# Editing a minibinder against TsaE

The target was tRNA threonylcarbamoyladenosine biosynthesis protein TsaE from the Parcubacteria group, possibly one domain of it: MKFLSKNVEETAEIASNFAKATLANPNFEKNRAIVVGLYGELGSGKTTFMKYLAKAFGIEETIQSPTYVIEKIYELKDKSFKHLIHIDTYRIEKDEEMINLGWQEIISDSKNLVCIEWPEKVSGIMPHHTVIKFEHAGENERKISIT

The starting design was a 94-residue minibinder: MEERYKKAFEPFPYLRPIALEALKKLLKKEKKPSRKRQGIVLAYGLVKDMDKYRKGEMSEEQLRKDYENWVKGFPEFKDFLEDLFNKLLKKVNQ

The site on the target included a loop bearing Tyr68, Val69 and Ile70, the following strand from Glu71 to Glu75, and strand residue His83. A second loop supplied Arg91 and Glu93, and a helical region supplied Glu97, Asn100 and Leu101. All structures and outcomes here were computed, and none was measured in an assay.

## Round 1: Q38W and G45A

The predicted binding verdict on Q38W and G45A was a large improvement over the start, which could not be placed reliably on the target. Both edits lay in binder helix 3. Trp38 rested against target Lys72 and Ile73, while Ala45 only grazed target Tyr68. Alanine may have steadied the helix, but neither edit was tested alone. This variant became the working design.

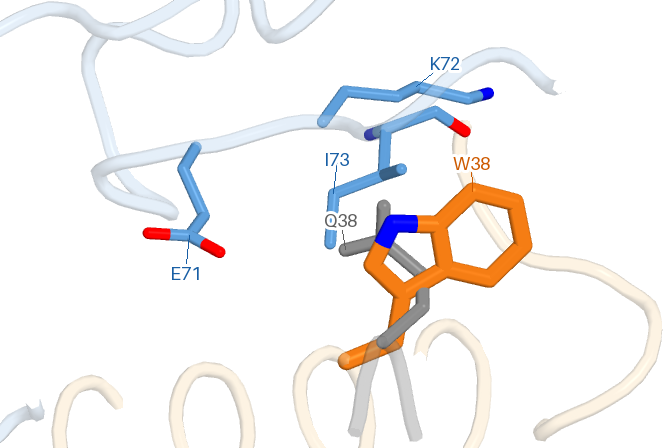
Q38W beside target Glu71, Lys72 and Ile73, with the old side chain gray, the new one orange and target residues blue. Dashes in these pictures mark polar contacts in a single prediction; some don't hold up in repeat predictions, and the text doesn't count them.

## Round 2: R4Y, W38Q and L42N

R4Y, W38Q and L42N gave a large gain in predicted affinity and were carried forward. The restored Gln38 traded tryptophan's packing for hydrogen bonds to the backbone of target Glu71 and Ile73, a natural pairing of an amide with an exposed strand. In helix 1, Tyr4 lay against target Leu101 and Gly102, whereas arginine had met Asn100. Binder Asn42 kept little of leucine's contact with target Val69. The credit could not be divided among them.

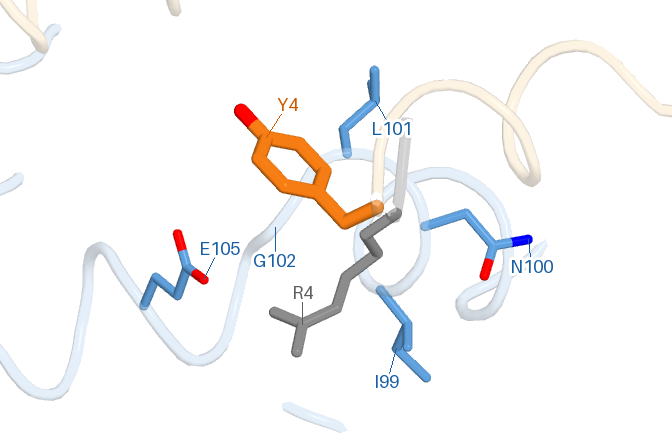
R4Y with target Asn100, Leu101 and Gly102.

## Round 3: Y4H and K48Y

According to the prediction, Y4H and K48Y made the binder far worse at holding the target, and both were dropped. His4 lost tyrosine's packing on target Leu101 and Gly102. In helix 3, Tyr48 leaned on target Arg91 and Glu93 but could not replace lysine's salt bridge to Glu97. The binder also shifted position, and either loss may have contributed.

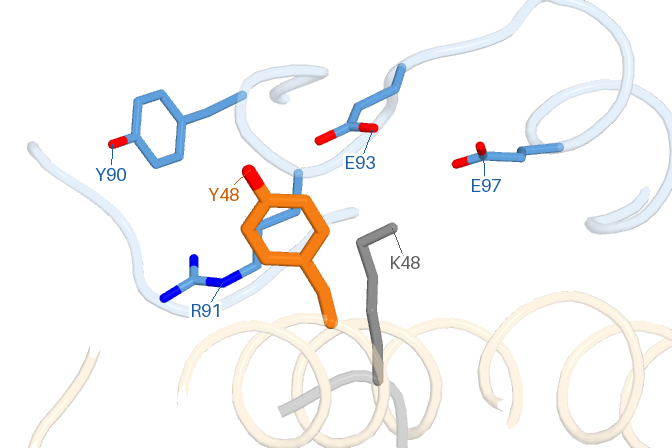
K48Y among target Tyr90, Arg91, Glu93 and Glu97.

## Round 4: K28E, S34A and W70Q

In the modelled complex, the K28E, S34A and W70Q variant bound more favorably than the working design and replaced it. Ala34, in helix 3, exchanged serine's hydrogen bond to target Glu75 for contact with His83, while binder Lys32 gained a salt bridge to that glutamate. In helix 4, Gln70 still covered target Tyr68 and Val69, suggesting that a large ring was unnecessary. Position 28, in helix 2, had no lasting target contact before or after.

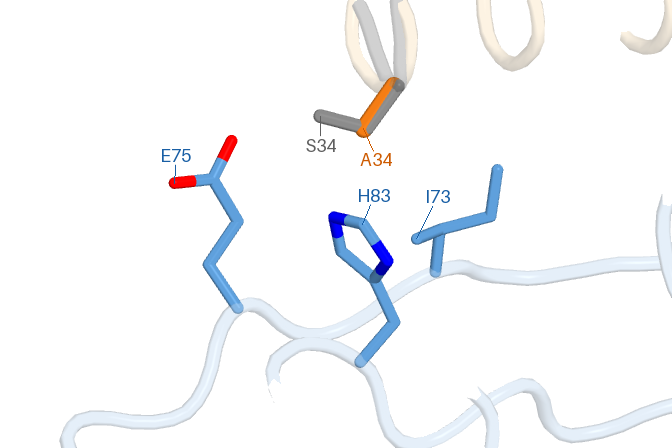
S34A near target Ile73, Glu75 and His83.

## Round 5: A45F, N69E and F74Y

With A45F, N69E and F74Y, predicted association deteriorated sharply, so the working design stood. Phe45 reached beyond target Val69 to Ile70 and Leu101, but binder Tyr44 lost contact with target Ile70, possibly through crowding. Binder Glu69 stayed against target Tyr68, and binder loop residue Tyr74 added a hydrogen bond to the target's Glu71 backbone. Binder Asp66 lost its salt bridge to target Arg91.

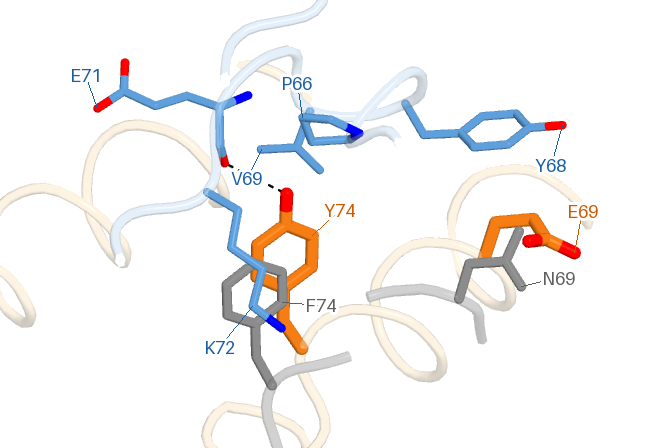
F74Y and N69E with target Tyr68, Val69, Glu71 and Lys72.

## Round 6: V41E, A45L and K48D

For V41E, A45L and K48D, computed binding was far weaker than the working design's, and the edits were discarded. No reliable placement emerged, leaving only the old contacts to interpret. Val41 had touched target Val69 and Glu71, Ala45 had touched Val69, and Lys48 had paired with Glu97. The new acids may have been repelled by those target glutamates.

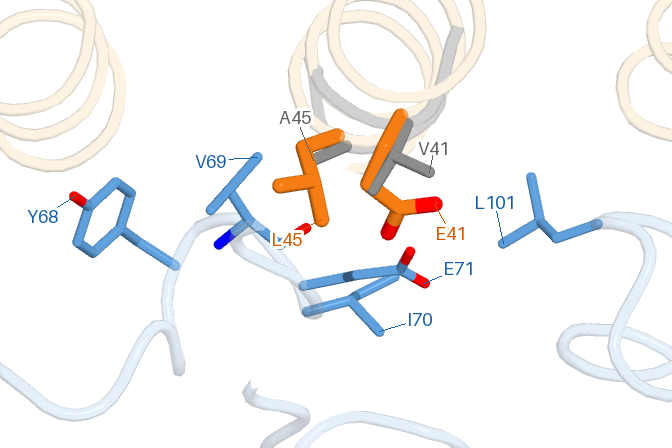
V41E and A45L laid onto the earlier design's pose, near target Val69, Ile70, Glu71 and Leu101.

## Round 7: Y44I and F74E

The computed verdict on Y44I and F74E was much worse binding, and neither was kept. Binder Tyr44, in helix 3, had spanned target Ile70, Glu97 and Leu101 and hydrogen-bonded to Glu97. Isoleucine retained only Leu101. Binder Glu74 replaced phenylalanine's packing on target Val69 and Lys72 with a salt bridge to Lys72, apparently a poor return for the two rings.

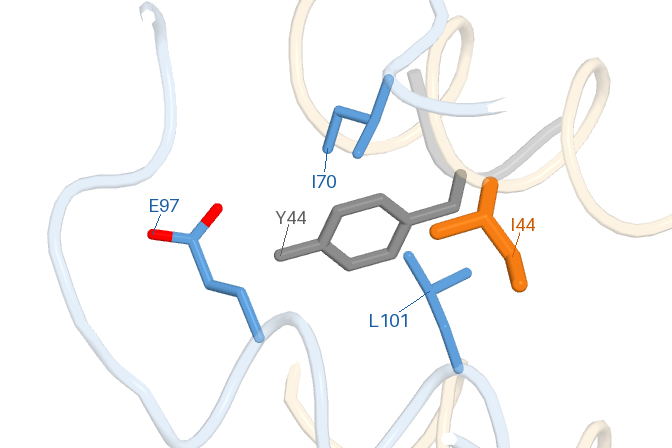
Y44I beside target Ile70, Glu97 and Leu101.

## Round 8: A8I, K32M and Y44K

A8I, K32M and Y44K brought a large loss of predicted affinity and were set aside. Lys44 formed a salt bridge with target Glu97 but surrendered tyrosine's nonpolar contacts. Met32 touched target Glu75 without lysine's complementary charge. In helix 1, Ile8 merely brushed target Asn100, where alanine had fitted against both Asn100 and Leu101.

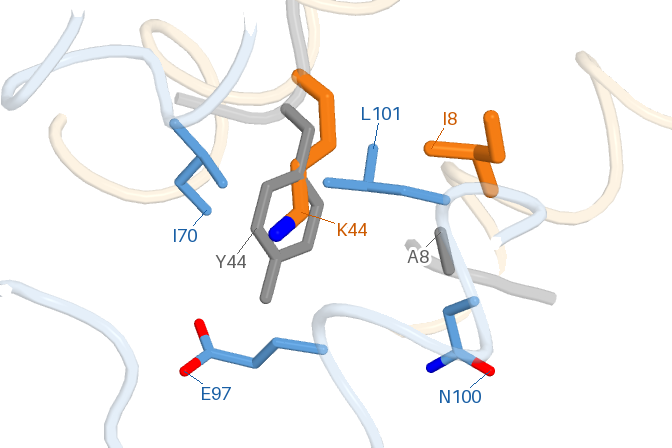
Y44K and A8I with target Ile70, Glu97, Asn100 and Leu101.

## Round 9: K52R and F74D

The prediction had K52R and F74D holding the target less well, so the working design remained. In helix 3, Arg52 lost lysine's salt bridge to target Glu93 and sat near the similarly charged Arg91. Binder Asp74 kept contact with target Lys72 but not Val69. Repulsion and reduced nonpolar packing were both plausible costs.

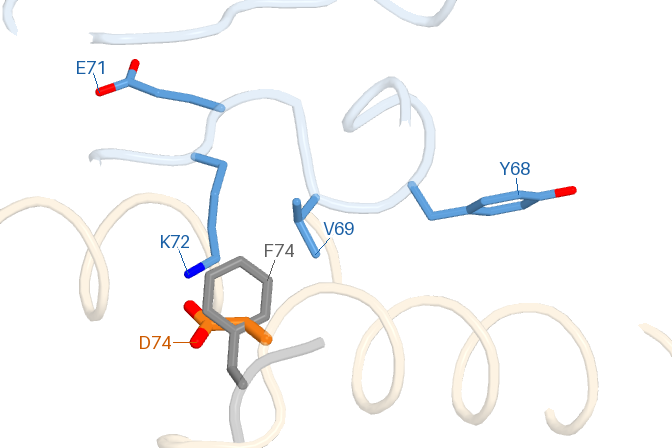
F74D near target Tyr68, Val69, Glu71 and Lys72.

## Round 10: Y44H, K48T and F74D

When modelled with the target, the Y44H, K48T and F74D variant bound far less favorably and was dropped. Of tyrosine's target partners, His44 kept only Leu101. Thr48 lost both the salt bridge to target Glu97 and the hydrogen bond to the Arg91 backbone. Binder Asp74 paired with target Lys72 but left Val69. Releasing target Glu97 from both binder positions probably contributed.

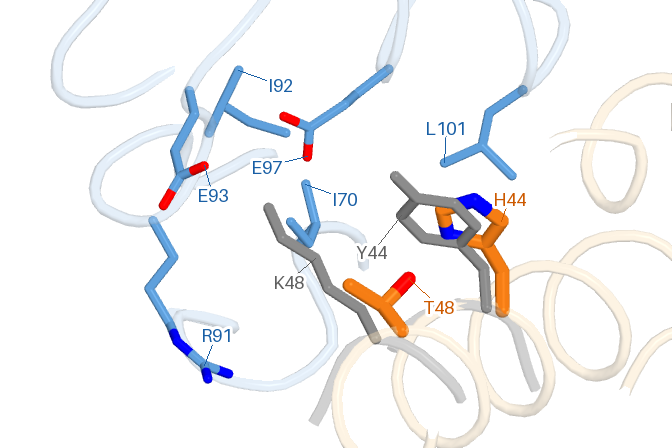
Y44H and K48T with target Ile70, Arg91, Glu97 and Leu101.

## Round 11: V41W and D66T

With V41W and D66T, modelled association declined, and the working design was retained. Trp41 extended valine's contacts to target Ile70, Met98 and Leu101 and hydrogen-bonded to Glu71, yet binder Tyr44 came away from target Ile70. In helix 4, Thr66 still met target Tyr68 but lacked aspartate's salt bridge to Arg91. The added packing apparently did not repay the losses.

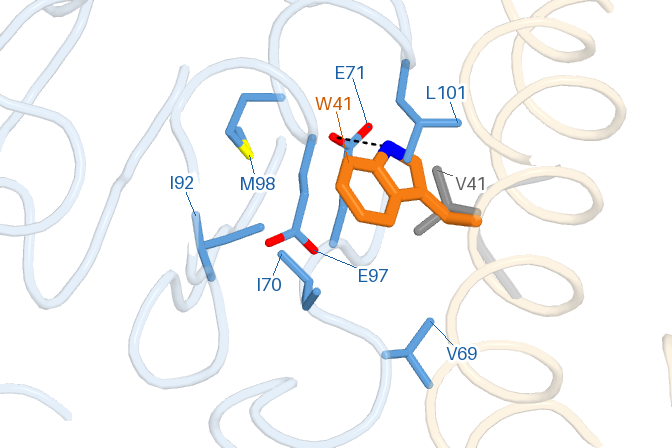
V41W among target Val69, Ile70, Glu71, Met98 and Leu101.

## Round 12: Q38N, D66E and G73W

Predicted binding for Q38N, D66E and G73W was much weaker than the working design's, and none was adopted. The shorter Asn38 held the backbone of target Ile73 but no longer Glu71. Binder Glu66 preserved aspartate's contacts. Binder Trp73 kept its backbone hydrogen bond to target Lys72 and added packing on target Gln64, Ser65, Pro66 and Val69. Its bulk may have disturbed nearby residues, since binder Gln70 left target Tyr68.

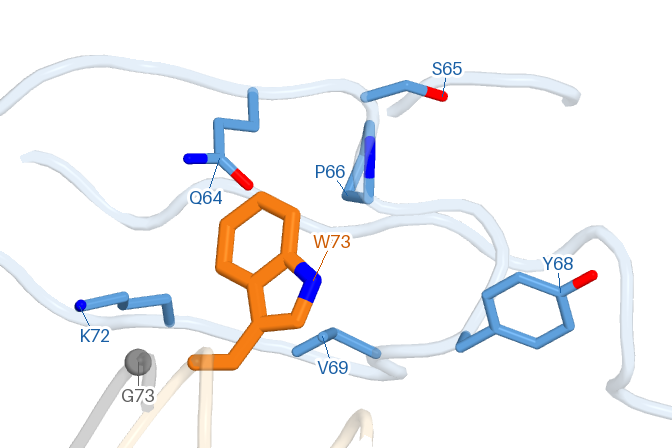
G73W with target Gln64, Ser65, Pro66, Val69 and Lys72.

## Round 13: Y44N, A45I and Q70Y

The verdict on Y44N, A45I and Q70Y was a steep fall in predicted binding, leaving the working design unchanged. Asn44 touched target Leu101 but lost Ile70 and Glu97. Ile45 added target Ile70 to alanine's Val69 contact, and binder Tyr70 kept glutamine's partners. Removing Tyr44 was a likely cause, though not an isolated one.

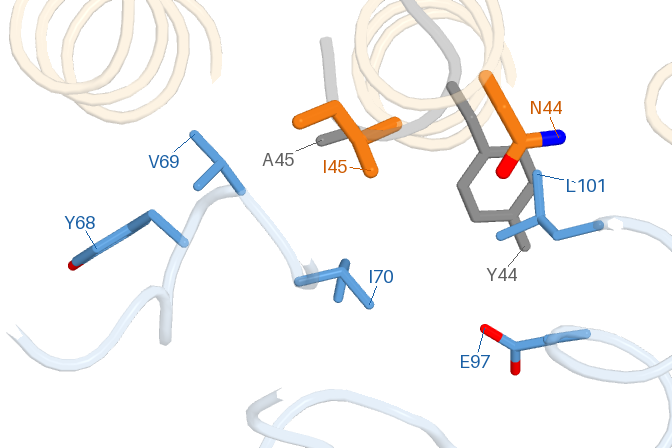
Y44N and A45I beside target Val69, Ile70, Glu97 and Leu101.

## Round 14: K52A, N69G and F74N

K52A, N69G and F74N led to a loss of predicted affinity and were not kept. Ala52 gave up the salt bridge to target Glu93. Binder Gly69 lost contact with target Tyr68 and may have loosened helix 4. Binder Asn74 offered a hydrogen bond to target Lys72 in place of aromatic packing on Val69 and Lys72.

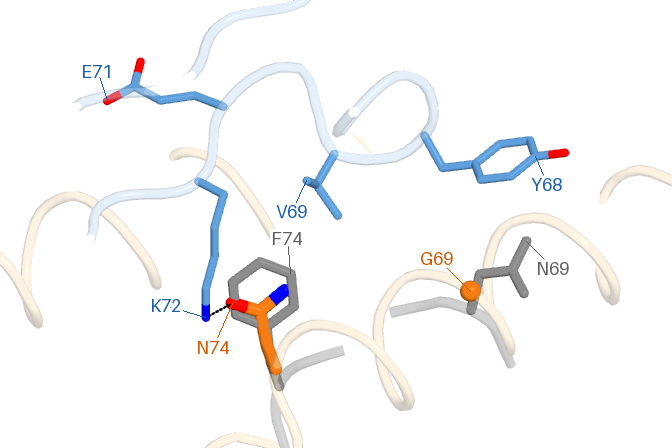
F74N and N69G near target Tyr68, Val69, Glu71 and Lys72.

## Round 15: K32H, A45W and F74E

By the prediction, K32H, A45W and F74E left the binder much poorer at holding the target, and they were discarded. His32 lost the salt bridge to target Glu75. Trp45 moved off target Val69 onto Ile70, Ile92 and Leu101, while binder Tyr44 lost target Ile70, again suggesting crowding. Binder Glu74 kept phenylalanine's partners and added a salt bridge to target Lys72, so its contacts did not explain the decline.

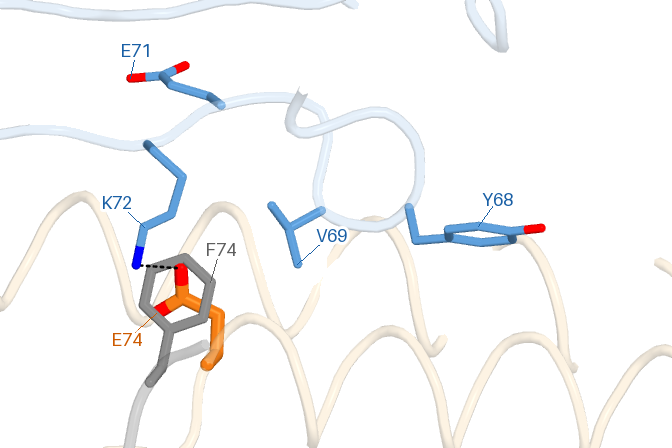
F74E with target Tyr68, Val69, Glu71 and Lys72.

## Round 16: K7L, A34R and V41W

In the computed complex, the K7L, A34R and V41W variant bound far less favorably than the working design and was rejected. Leu7 kept little of lysine's contact with target Asn100. Arg34 left target His83 for Ile73 and Glu75, apparently taking over binder Lys32's salt bridge. Trp41 again reached target Ile70, Met98 and Leu101, but left Val69. Perhaps crowded by it, binder Tyr44 lost target Ile70, and binder Gln38 lost its bond to target Glu71.

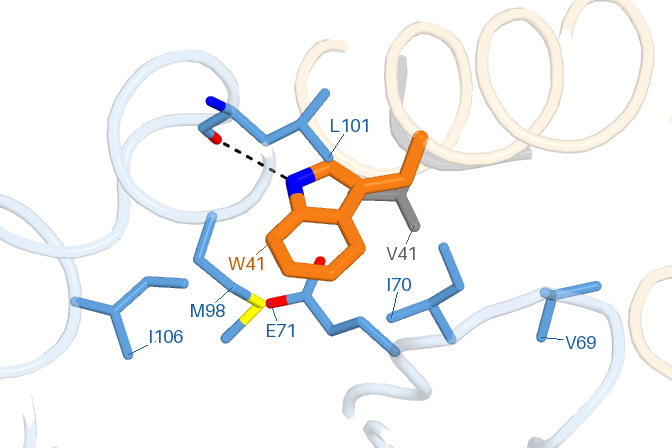
V41W beside target Ile70, Glu71, Met98 and Leu101.

## The final design: R4Y, K28E, S34A, L42N, G45A and W70Q

The round 4 design was the best overall, with a confidently modelled interface and far better predicted binding than the start: MEEYYKKAFEPFPYLRPIALEALKKLLEKEKKPARKRQGIVNAYALVKDMDKYRKGEMSEEQLRKDYENQVKGFPEFKDFLEDLFNKLLKKVNQ

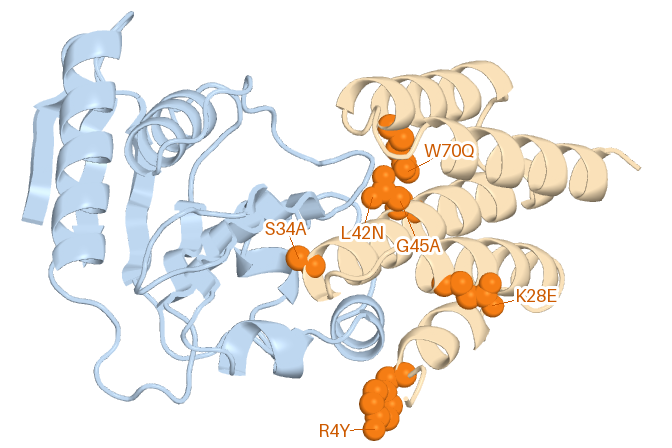
The whole final complex, with the target pale blue, the binder pale orange and side chains that differ from the start as orange spheres.

## What the predictions favored

Binder helix 3 carried much of the interface. The predictions favored glutamine at 38 to reach the target's strand backbone, and tyrosine at 44 to cover target Ile70 and Leu101 while bonding to Glu97. Compact Val41 and Ala45 suited target Val69. Beyond that helix, binder Asn69 and Gln70 met target Tyr68, and binder Phe74 lay over target Val69 and Lys72.

Complementary charges surrounded this patch: binder Lys32, Arg37, Lys48 and Lys52 paired with target Glu75, Glu71, Glu97 and Glu93, respectively, and binder Asp66 with target Arg91.

Because edits always came in groups, preferences at single positions remained inferences. On the binder, the predictions argued against bulk at 41, 45 or 73, acids at 41 and 48, shortening Gln38, replacing Tyr44 or Phe74, and trading established salt bridges for extra packing.